User: Here is a pair to work through. The target is endoribonuclease EndoA from an unclassified Clostridium, an RNA-cutting enzyme, and the sequence may cover only one domain of it.

Target sequence: MKKEKYEIGDIVFVSKYKYENGEDGNNHLFVIISNDNEYIPIEYFGMIVSSQIKKAKYKSNVKIIKNNENGLHQDSIVKCDYIYKFPSKNIVMKIGRVDIDDYLKFIEIYNKFLEKVNEKITEKINL

The starting binder is a nanobody, numbered sequentially along the chain.

Starting binder: QVQLQESGGGLVQAGGSLRLSCAASGRTSAIFTVGWFRQAPGKEREFVAAIRLRSGSTKYVDSVKGRFTISRDNSKNTVYLEMNSLKPEDTAVYYCGASIQVSGGIRSESYYNYWGQGTQVTVSS

In silico complex, binder last:
Amino acid sequence: MKKEKYEIGDIVFVSKYKYENGEDGNNHLFVIISNDNEYIPIEYFGMIVSSQIKKAKYKSNVKIIKNNENGLHQDSIVKCDYIYKFPSKNIVMKIGRVDIDDYLKFIEIYNKFLEKVNEKITEKINL
Amino acid sequence: QVQLQESGGGLVQAGGSLRLSCAASGRTSAIFTVGWFRQAPGKEREFVAAIRLRSGSTKYVDSVKGRFTISRDNSKNTVYLEMNSLKPEDTAVYYCGASIQVSGGIRSESYYNYWGQGTQVTVSS
Repeated sequence: MKKEKYEIGDIVFVSKYKYENGEDGNNHLFVIISNDNEYIPIEYFGMIVSSQIKKAKYKSNVKIIKNNENGLHQDSIVKCDYIYKFPSKNIVMKIGRVDIDDYLKFIEIYNKFLEKVNEKITEKINL
Repeated sequence: QVQLQESGGGLVQAGGSLRLSCAASGRTSAIFTVGWFRQAPGKEREFVAAIRLRSGSTKYVDSVKGRFTISRDNSKNTVYLEMNSLKPEDTAVYYCGASIQVSGGIRSESYYNYWGQGTQVTVSS
């Protein structure tokens, strides 16, 4: 069993997570943006990575181009207006990480649309 | 990326007051938290106070509670540290730090990603 601490900006493959409406989601990539602040985190928070590239036209989405550092198989978008929560045990592997400029862009957009994000997540991370 | 500039330091007599400013420029929309730390000669940098920019929530080290007040003016991208009832042991270089991490140990240096150059505060007895 692998005990790893993932860092902000890591792209991870997650086997199971929950959508905002409580429905199950499976097998998706996320950019790590936070954790539960434990020495060895048991929960992480991330922004979902989607291959629906045409949705890059929406203001809350950021297009990222595949490269060796991020490990993406194809150009993708990051949806920056919603933060998903998932247990560390559901993280299958790290595939790469985004560069600092992309990370900052994600966070800038998140802050701009923060009032549209799940209030429960906001309360947990004490923003 | 993010630049921080401290100002407002100086020499003051014990019991006096100073107001420090931390002005942020660059990609300031990514900042979640601004904190003040201080470092006296021969000592490690220690946490003083921090403020979460969206909520206004604050934290202080015990030795400054009731004497120091941290505040923000988001329209000017500036955070202030109002220091009252100053004591000689408050003498230090004061640094502001900014964090682009949504969460973390707000009292820990490693939580902060950008730092100013520091401003000297000297309290004479």

How does it sit on the target?

Reply: That is unclear. The model settles on no trustworthy placement for the starting design, so there are no contacts to read. It serves as the first baseline, and each edit below falls in one of its three binding loops, CDR1, CDR2 or CDR3. Structures and verdicts alike are computed: they are a model's view of the interface, not a lab result.

User: Take glycine 104 to alanine, in the middle of CDR3. What does that do?

Reply: The edit is predicted to strengthen binding, so Ala104 is carried forward into the baseline. The contacts don't explain why. Glycine 104 has no readable placement to compare with, and the new alanine has no lasting contact with the target. Alanine usually makes a loop less flexible than glycine does, which may help here, but that is only an inference.

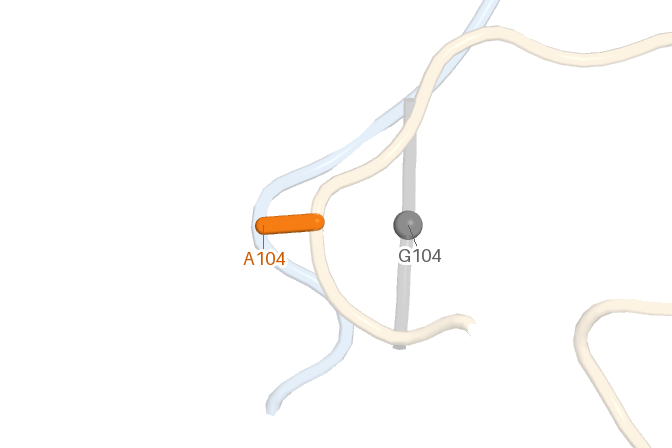
Glycine 104 to alanine, with the old side chain gray and the new one orange; no target residue, which would be blue, is close enough to be drawn. In every panel, a dashed line is a polar contact in that particular model; the description keeps to bonds found in a majority of the models.

User: On that baseline, what about tyrosine 111 to glutamate, later in CDR3?

Reply: Computed binding goes down, and the baseline keeps Tyr111. The tyrosine has no steady contact with the target, while Glu111 just grazes the target's Asn37. So the contacts show a tiny gain, not a loss, and they leave the result unexplained.

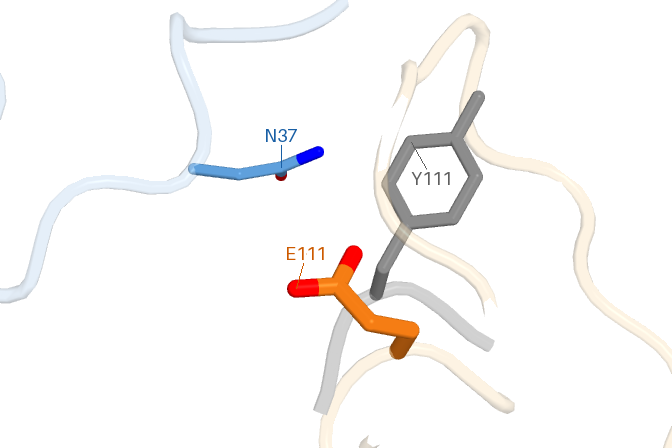
Tyrosine 111 to glutamate, beside the target's Asn37.

User: Next, three CDR3 edits together: isoleucine 100 to phenylalanine, tyrosine 111 to tryptophan and tyrosine 114 to arginine.

Reply: Together they are predicted to destabilize the complex severely, and none is kept. In the baseline, the binder's Ile100 lies against the target's Ile8, Tyr103 and Leu104, and its backbone hydrogen-bonds to Tyr103. Tyr114 lightly touches the target's Ile100 and Leu104. The variant has no dependable placement, so its contacts can't be read. The bulkier phenylalanine may fit poorly where isoleucine sat, but three edits at once can't be told apart.

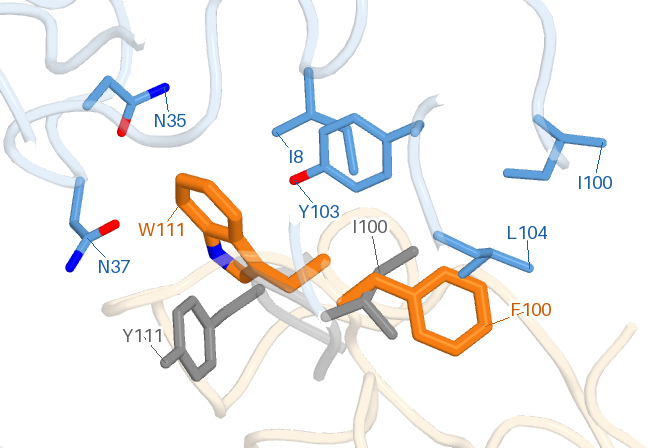
Isoleucine 100 to phenylalanine and tyrosine 111 to tryptophan, near the target's Ile8, Asn37, Tyr103 and Leu104.

User: What if isoleucine 100 becomes valine and serine 103 becomes tyrosine?

Reply: This pair is predicted to weaken binding, so the baseline stands. Val100 keeps the backbone hydrogen bond to the target's Tyr103 and still rests on Tyr103 and Leu104, but it no longer reaches Ile8. At 103, serine's backbone hydrogen bond to the target's Ser34 disappears, and the new tyrosine finds no steady partner. Losing that bond may be part of the cost, though the pair doesn't show which edit matters more.

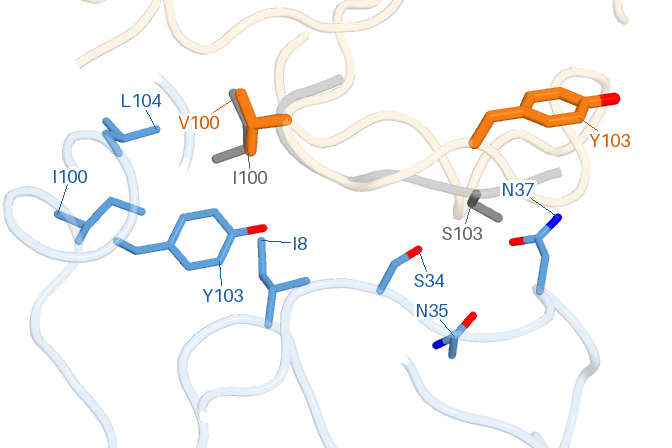
Isoleucine 100 to valine and serine 103 to tyrosine, near the target's Ile8, Ser34, Tyr103 and Leu104.

User: And in CDR1, phenylalanine 32 to glutamine?

Reply: Computed binding stays about level, and the baseline keeps Phe32. The phenylalanine only brushes the target's Asn111, whereas Gln32 hydrogen-bonds to it. Elsewhere, the binder's Arg54 lets go of the target's Leu114. One polar contact gained and one greasy contact lost may roughly cancel.

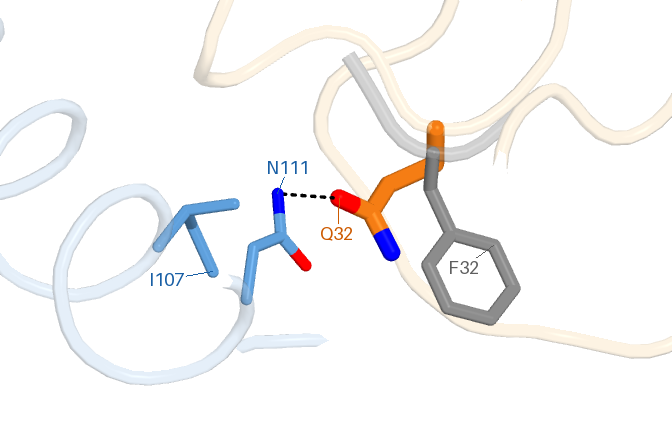
Phenylalanine 32 to glutamine, near the target's Ile107 and Asn111.

User: Now three CDR3 edits: serine 103 to tyrosine, isoleucine 106 to glycine and tyrosine 111 to glutamate.

Reply: The trio is predicted to strengthen binding, and all three edits join the baseline. Tyr103 now lies against the target's Ser34, Phe45, Ile83 and Ile125, with backbone hydrogen bonds to Ser34 and Asn37. Its neighbor Val102 pairs backbone to backbone with the target's Ile33, giving up a bond to Ser34. Position 106 touches nothing before or after, and Glu111 grazes Asn37. A large aromatic ring suits the greasy residues around 103, which may explain much of the gain, but the edits were not separated.

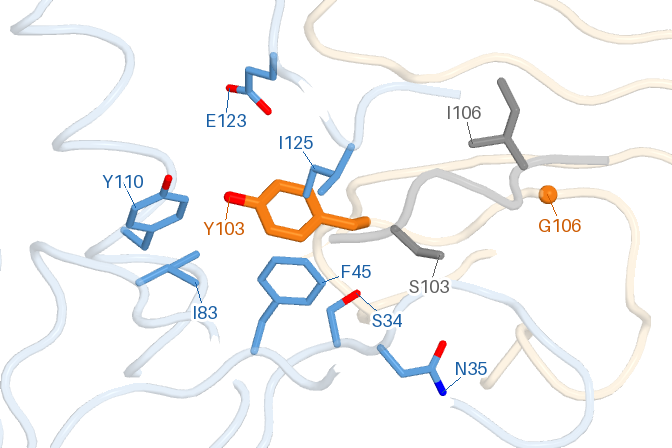
Serine 103 to tyrosine and isoleucine 106 to glycine, near the target's Ser34, Phe45, Ile83 and Ile125.

User: With those in place, what about arginine 27 to proline, in CDR1?

Reply: The edit is predicted to destabilize the complex severely, and Arg27 stays. In the baseline, this arginine forms salt bridges with the target's Asp101 and Glu108 and lies along Leu104. Proline has no charge to offer those two acids, a likely reason for the drop. The variant's own placement is too uncertain to read.

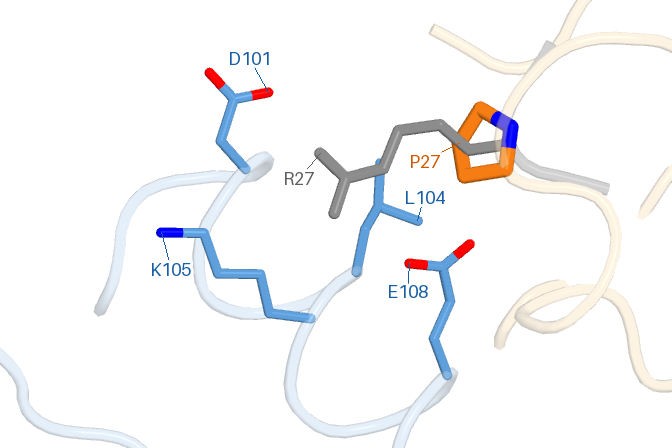
Arginine 27 to proline, near the target's Asp101, Leu104 and Glu108.

User: Try tyrosine 114 to arginine by itself.

Reply: Computed binding goes down sharply, so Tyr114 stays. It makes only light contact with the target's Ile100 and Leu104, and the variant gives no reliable placement. Both target residues are greasy, so a charged arginine is probably a poor neighbor for them. Even so, the size of the drop is more than such a light contact would suggest.

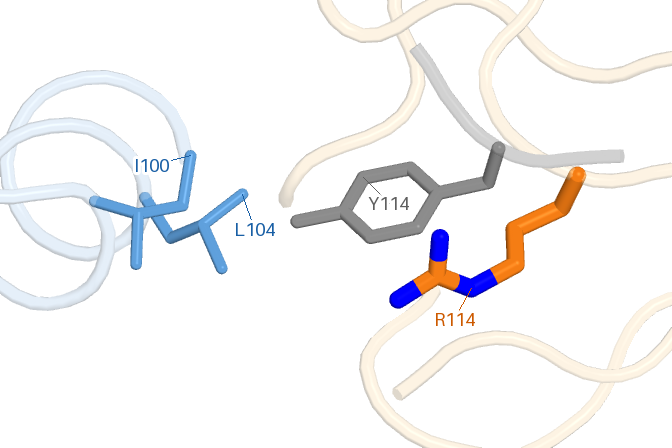
Tyrosine 114 to arginine, near the target's Ile100 and Leu104.

User: Could the new tyrosine 103 be a histidine instead?

Reply: Histidine is predicted to weaken binding by a wide margin, and Tyr103 stays. His103 hydrogen-bonds to the target's Ser34, keeps a backbone bond to Asn37 and still rests on Ser34 and Phe45. It no longer reaches Ile83 or Ile125, and Val102 loses its backbone pairing with Ile33. Histidine is smaller and more polar than tyrosine, so it probably fills this greasy spot less well.

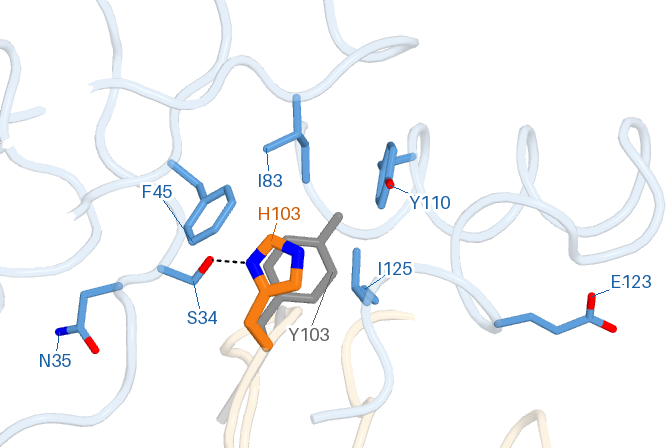
Tyrosine 103 to histidine, near the target's Ser34, Phe45, Ile83 and Ile125.

User: Back in CDR1, what about phenylalanine 32 to arginine?

Reply: This edit is predicted to destabilize the complex severely, and Phe32 remains. In this baseline, the phenylalanine sits against the target's Ile107, Tyr110 and Asn111, a fuller contact than it had earlier. The variant has no dependable placement. Arginine brings a charge to a spot with greasy and aromatic neighbors, a plausible reason for the loss.

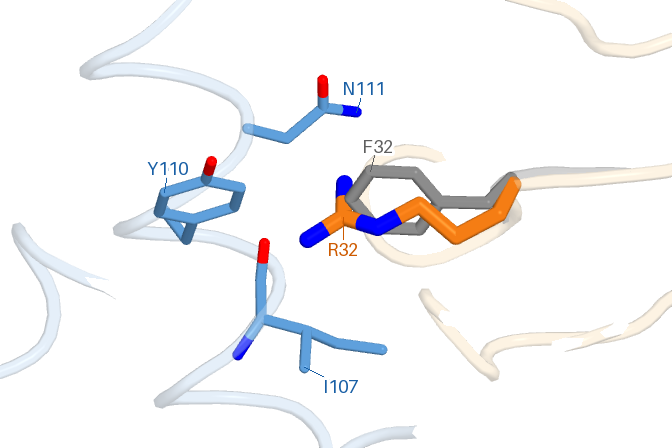
Phenylalanine 32 to arginine, laid onto the earlier design's pose, near the target's Ile107, Tyr110 and Asn111.

User: Next is a pair: arginine 54 to isoleucine in CDR2, with isoleucine 100 to valine in CDR3.

Reply: Computed binding goes up by a large margin, and both edits enter the baseline. Arg54 hydrogen-bonds to the backbone of the target's Leu114 and rests on Leu114 and Glu115. Ile54 gives up that bond but lies against Asn111, Leu114 and Glu115. Val100 keeps its hold on the target's Tyr103 and Leu104 while losing Ile8, and the binder's Tyr103 gains a hydrogen bond to the target's Tyr110. A greasy side chain beside Leu114 may help, but the pair doesn't show which edit does the work.

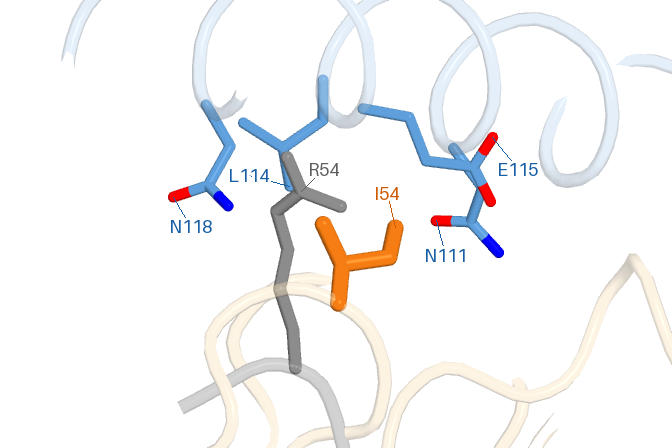
Arginine 54 to isoleucine, near the target's Asn111, Leu114 and Glu115.

User: How about serine 29 to threonine, alanine 30 to threonine and tyrosine 114 to proline?

Reply: The set is predicted to destabilize the complex severely, and the baseline is unchanged. There, Ser29 rests on the target's Glu108 and its backbone hydrogen-bonds to Asn111, while Ala30 sits against Leu104 and Ile107. Tyr114 touches Ile100 and Leu104 lightly. The variant's contacts can't be read. Proline removes tyrosine's aromatic ring, which may contribute, but the three effects can't be separated.

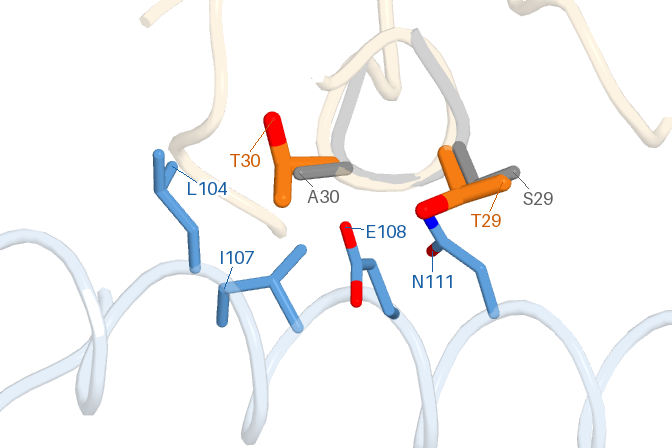
Serine 29 to threonine and alanine 30 to threonine, laid onto the earlier design's pose, near the target's Leu104, Ile107, Glu108 and Asn111.

User: And leucine 53 to arginine in CDR2, with glutamine 101 to glycine in CDR3?

Reply: Computed binding goes down sharply, and neither edit is kept. Leu53 has no steady contact, and Arg53 forms a salt bridge with the target's Glu115. Gln101, however, rests on Ile8 and Ser34 and hydrogen-bonds to Asn37, while Gly101 only skims Ile33, Ser34 and Tyr103. Glycine has no side chain to replace those contacts, so the new salt bridge may not make up for them.

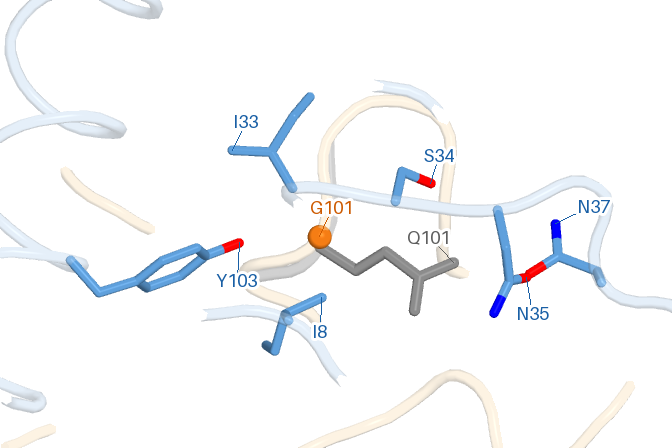
Glutamine 101 to glycine, near the target's Ile8, Ser34 and Asn37.

User: What about serine 29 to leucine with alanine 30 to serine?

Reply: The pair is predicted to weaken binding by a wide margin, so Ser29 and Ala30 stay. The variant has no trustworthy placement. Leucine can't offer the target's Glu108 a polar partner, and serine is more polar than alanine beside Leu104 and Ile107. Either change might hurt, and nothing here tells them apart.

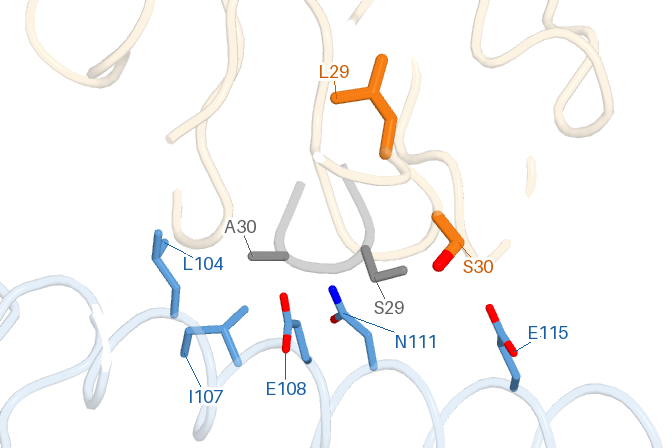
Serine 29 to leucine and alanine 30 to serine, laid onto the earlier design's pose, near the target's Leu104, Ile107, Glu108 and Asn111.

User: Does lysine work at position 27, if arginine 27 becomes lysine and isoleucine 54 becomes glycine?

Reply: Together the edits are predicted to destabilize the complex severely, and both are dropped. Arg27 now also hydrogen-bonds to the backbone of the target's Asp101, besides its salt bridges with Asp101 and Glu108. Lysine keeps the positive charge, but glycine 54 removes the side chain that lies against Asn111, Leu114 and Glu115. That loss is a likely contributor, though lysine's own effect stays unknown.

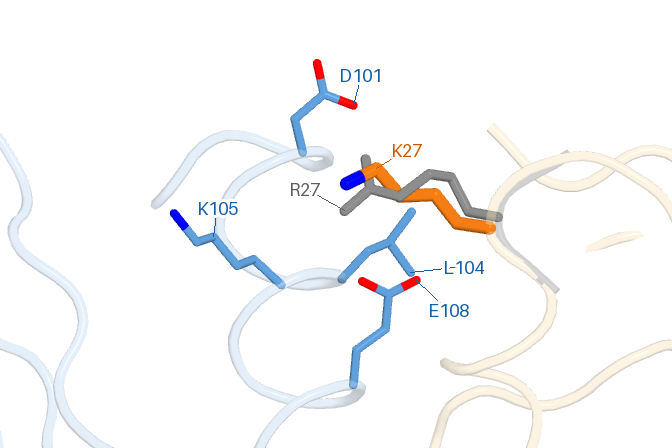
Arginine 27 to lysine, near the target's Asp101, Leu104 and Glu108.

User: Now one edit in each loop: arginine 27 to leucine, serine 55 to leucine and glutamate 111 to phenylalanine.

Reply: Computed binding goes down sharply, and the baseline holds. Leu27 still lies on the target's Leu104 but loses every bond to Asp101 and Glu108. Leu55 trades a faint touch on Asn118 for contact with Leu114. Phe111 loses glutamate's hydrogen bond to Asn37, and Gln101 loses its own bond there too. Swapping charged side chains for greasy ones probably costs these polar contacts, but the blame can't be divided.

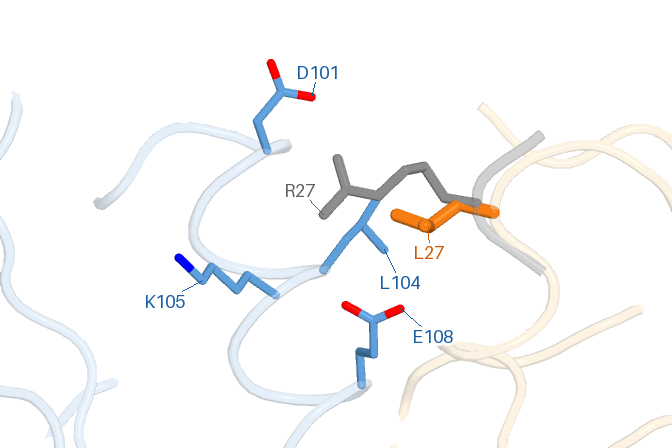
Arginine 27 to leucine, near the target's Asp101, Leu104 and Glu108.

User: And arginine 27 to isoleucine with serine 29 to threonine?

Reply: This pair is also predicted to weaken binding by a wide margin, and neither edit is kept. Thr29 keeps serine's contacts and adds a hydrogen bond to the target's Glu108. Ile27 holds on to Leu104 alone, without the bonds to Asp101 and Glu108. Losing arginine's charge beside two acids is the likelier cause, though the edits came together.

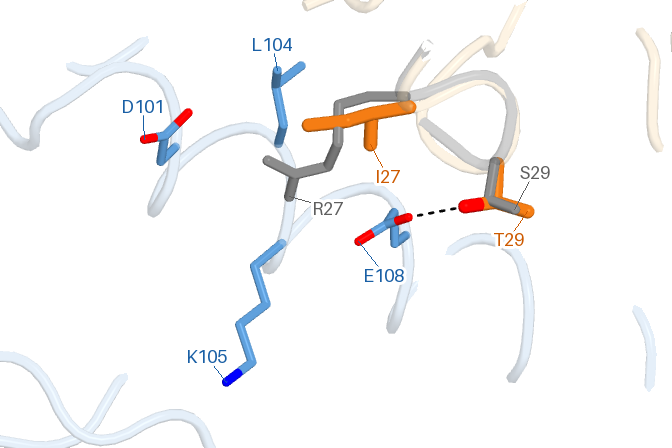
Arginine 27 to isoleucine and serine 29 to threonine, near the target's Asp101, Leu104 and Glu108.

User: What of glycine 105 to serine, asparagine 113 to tyrosine and tyrosine 114 to histidine?

Reply: The trio is predicted to destabilize the complex severely, and the baseline stays as it is. Ser105 grazes the target's Asn37 just as glycine does. Tyr113 moves from a faint touch on Ile8 to one on Ile100 and Leu104, the spot Tyr114 had used, and His114 is left without a steady contact. These shifts are small, so they don't account for so large a drop.

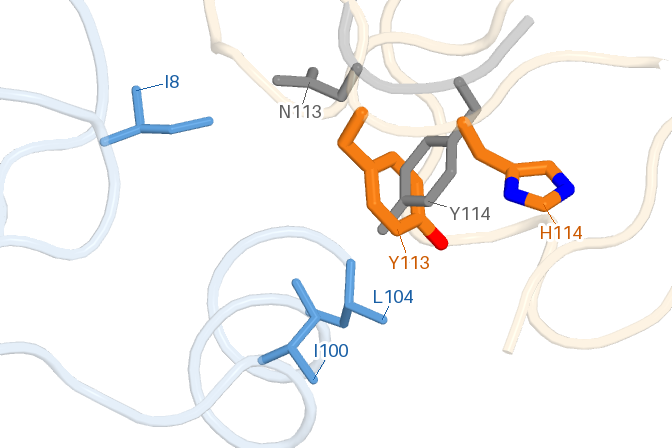
Asparagine 113 to tyrosine and tyrosine 114 to histidine, near the target's Ile8, Ile100 and Leu104.

User: So which design comes out best overall?

Reply: It is the baseline carrying Ile54, Val100, Tyr103, Ala104, Gly106 and Glu111. It is predicted to bind far better than the starting design, and its modelled placement is confident.

Best design: QVQLQESGGGLVQAGGSLRLSCAASGRTSAIFTVGWFRQAPGKEREFVAAIRLISGSTKYVDSVKGRFTISRDNSKNTVYLEMNSLKPEDTAVYYCGASVQVYAGGRSESEYNYWGQGTQVTVSS

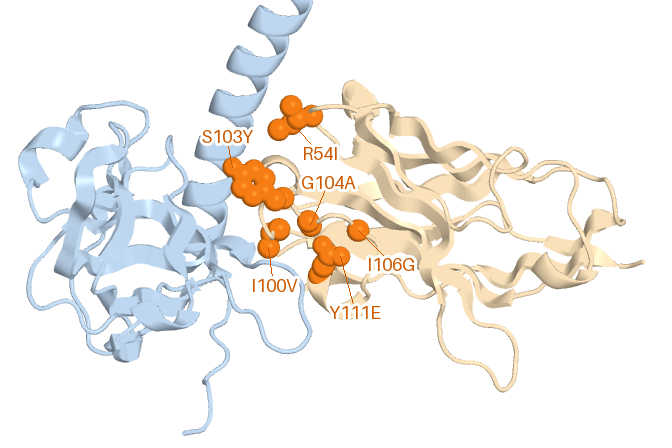
The whole final complex, with the target pale blue, the binder pale orange and the side chains that differ from the start as orange spheres.

User: What does this target want from a binder, then?

Reply: The predictions favor a binder that matches charge with charge and grease with grease. In CDR1, keep arginine at 27, facing the target's Asp101 and Glu108. Proline alone is sharply worse there, and lysine, leucine and isoleucine all sit in losing sets. Keep the small Ser29 and Ala30, since no set that changes them wins. At 32, favor an aromatic side chain and avoid arginine; glutamine was level, but on an earlier baseline.

In CDR2, a greasy side chain at 54 suits the target's Leu114, though isoleucine's gain came alongside Val100.

In CDR3, valine at 100 holds the target's Tyr103 and Leu104, but it appears in one weaker pair and one much stronger one. Keep glutamine at 101 for Asn37, with the caution that glycine was tested only in a pair. Tyrosine at 103 fills the pocket near Phe45 and Ile83 better than histidine, yet it needed the right companions. Glutamate at 111 also depends on context: it was worse alone and better within a set. Keep Tyr114, because arginine alone is sharply worse and no replacement has helped.

Above all, avoid removing the charge at 27 or placing one at 32 or 114.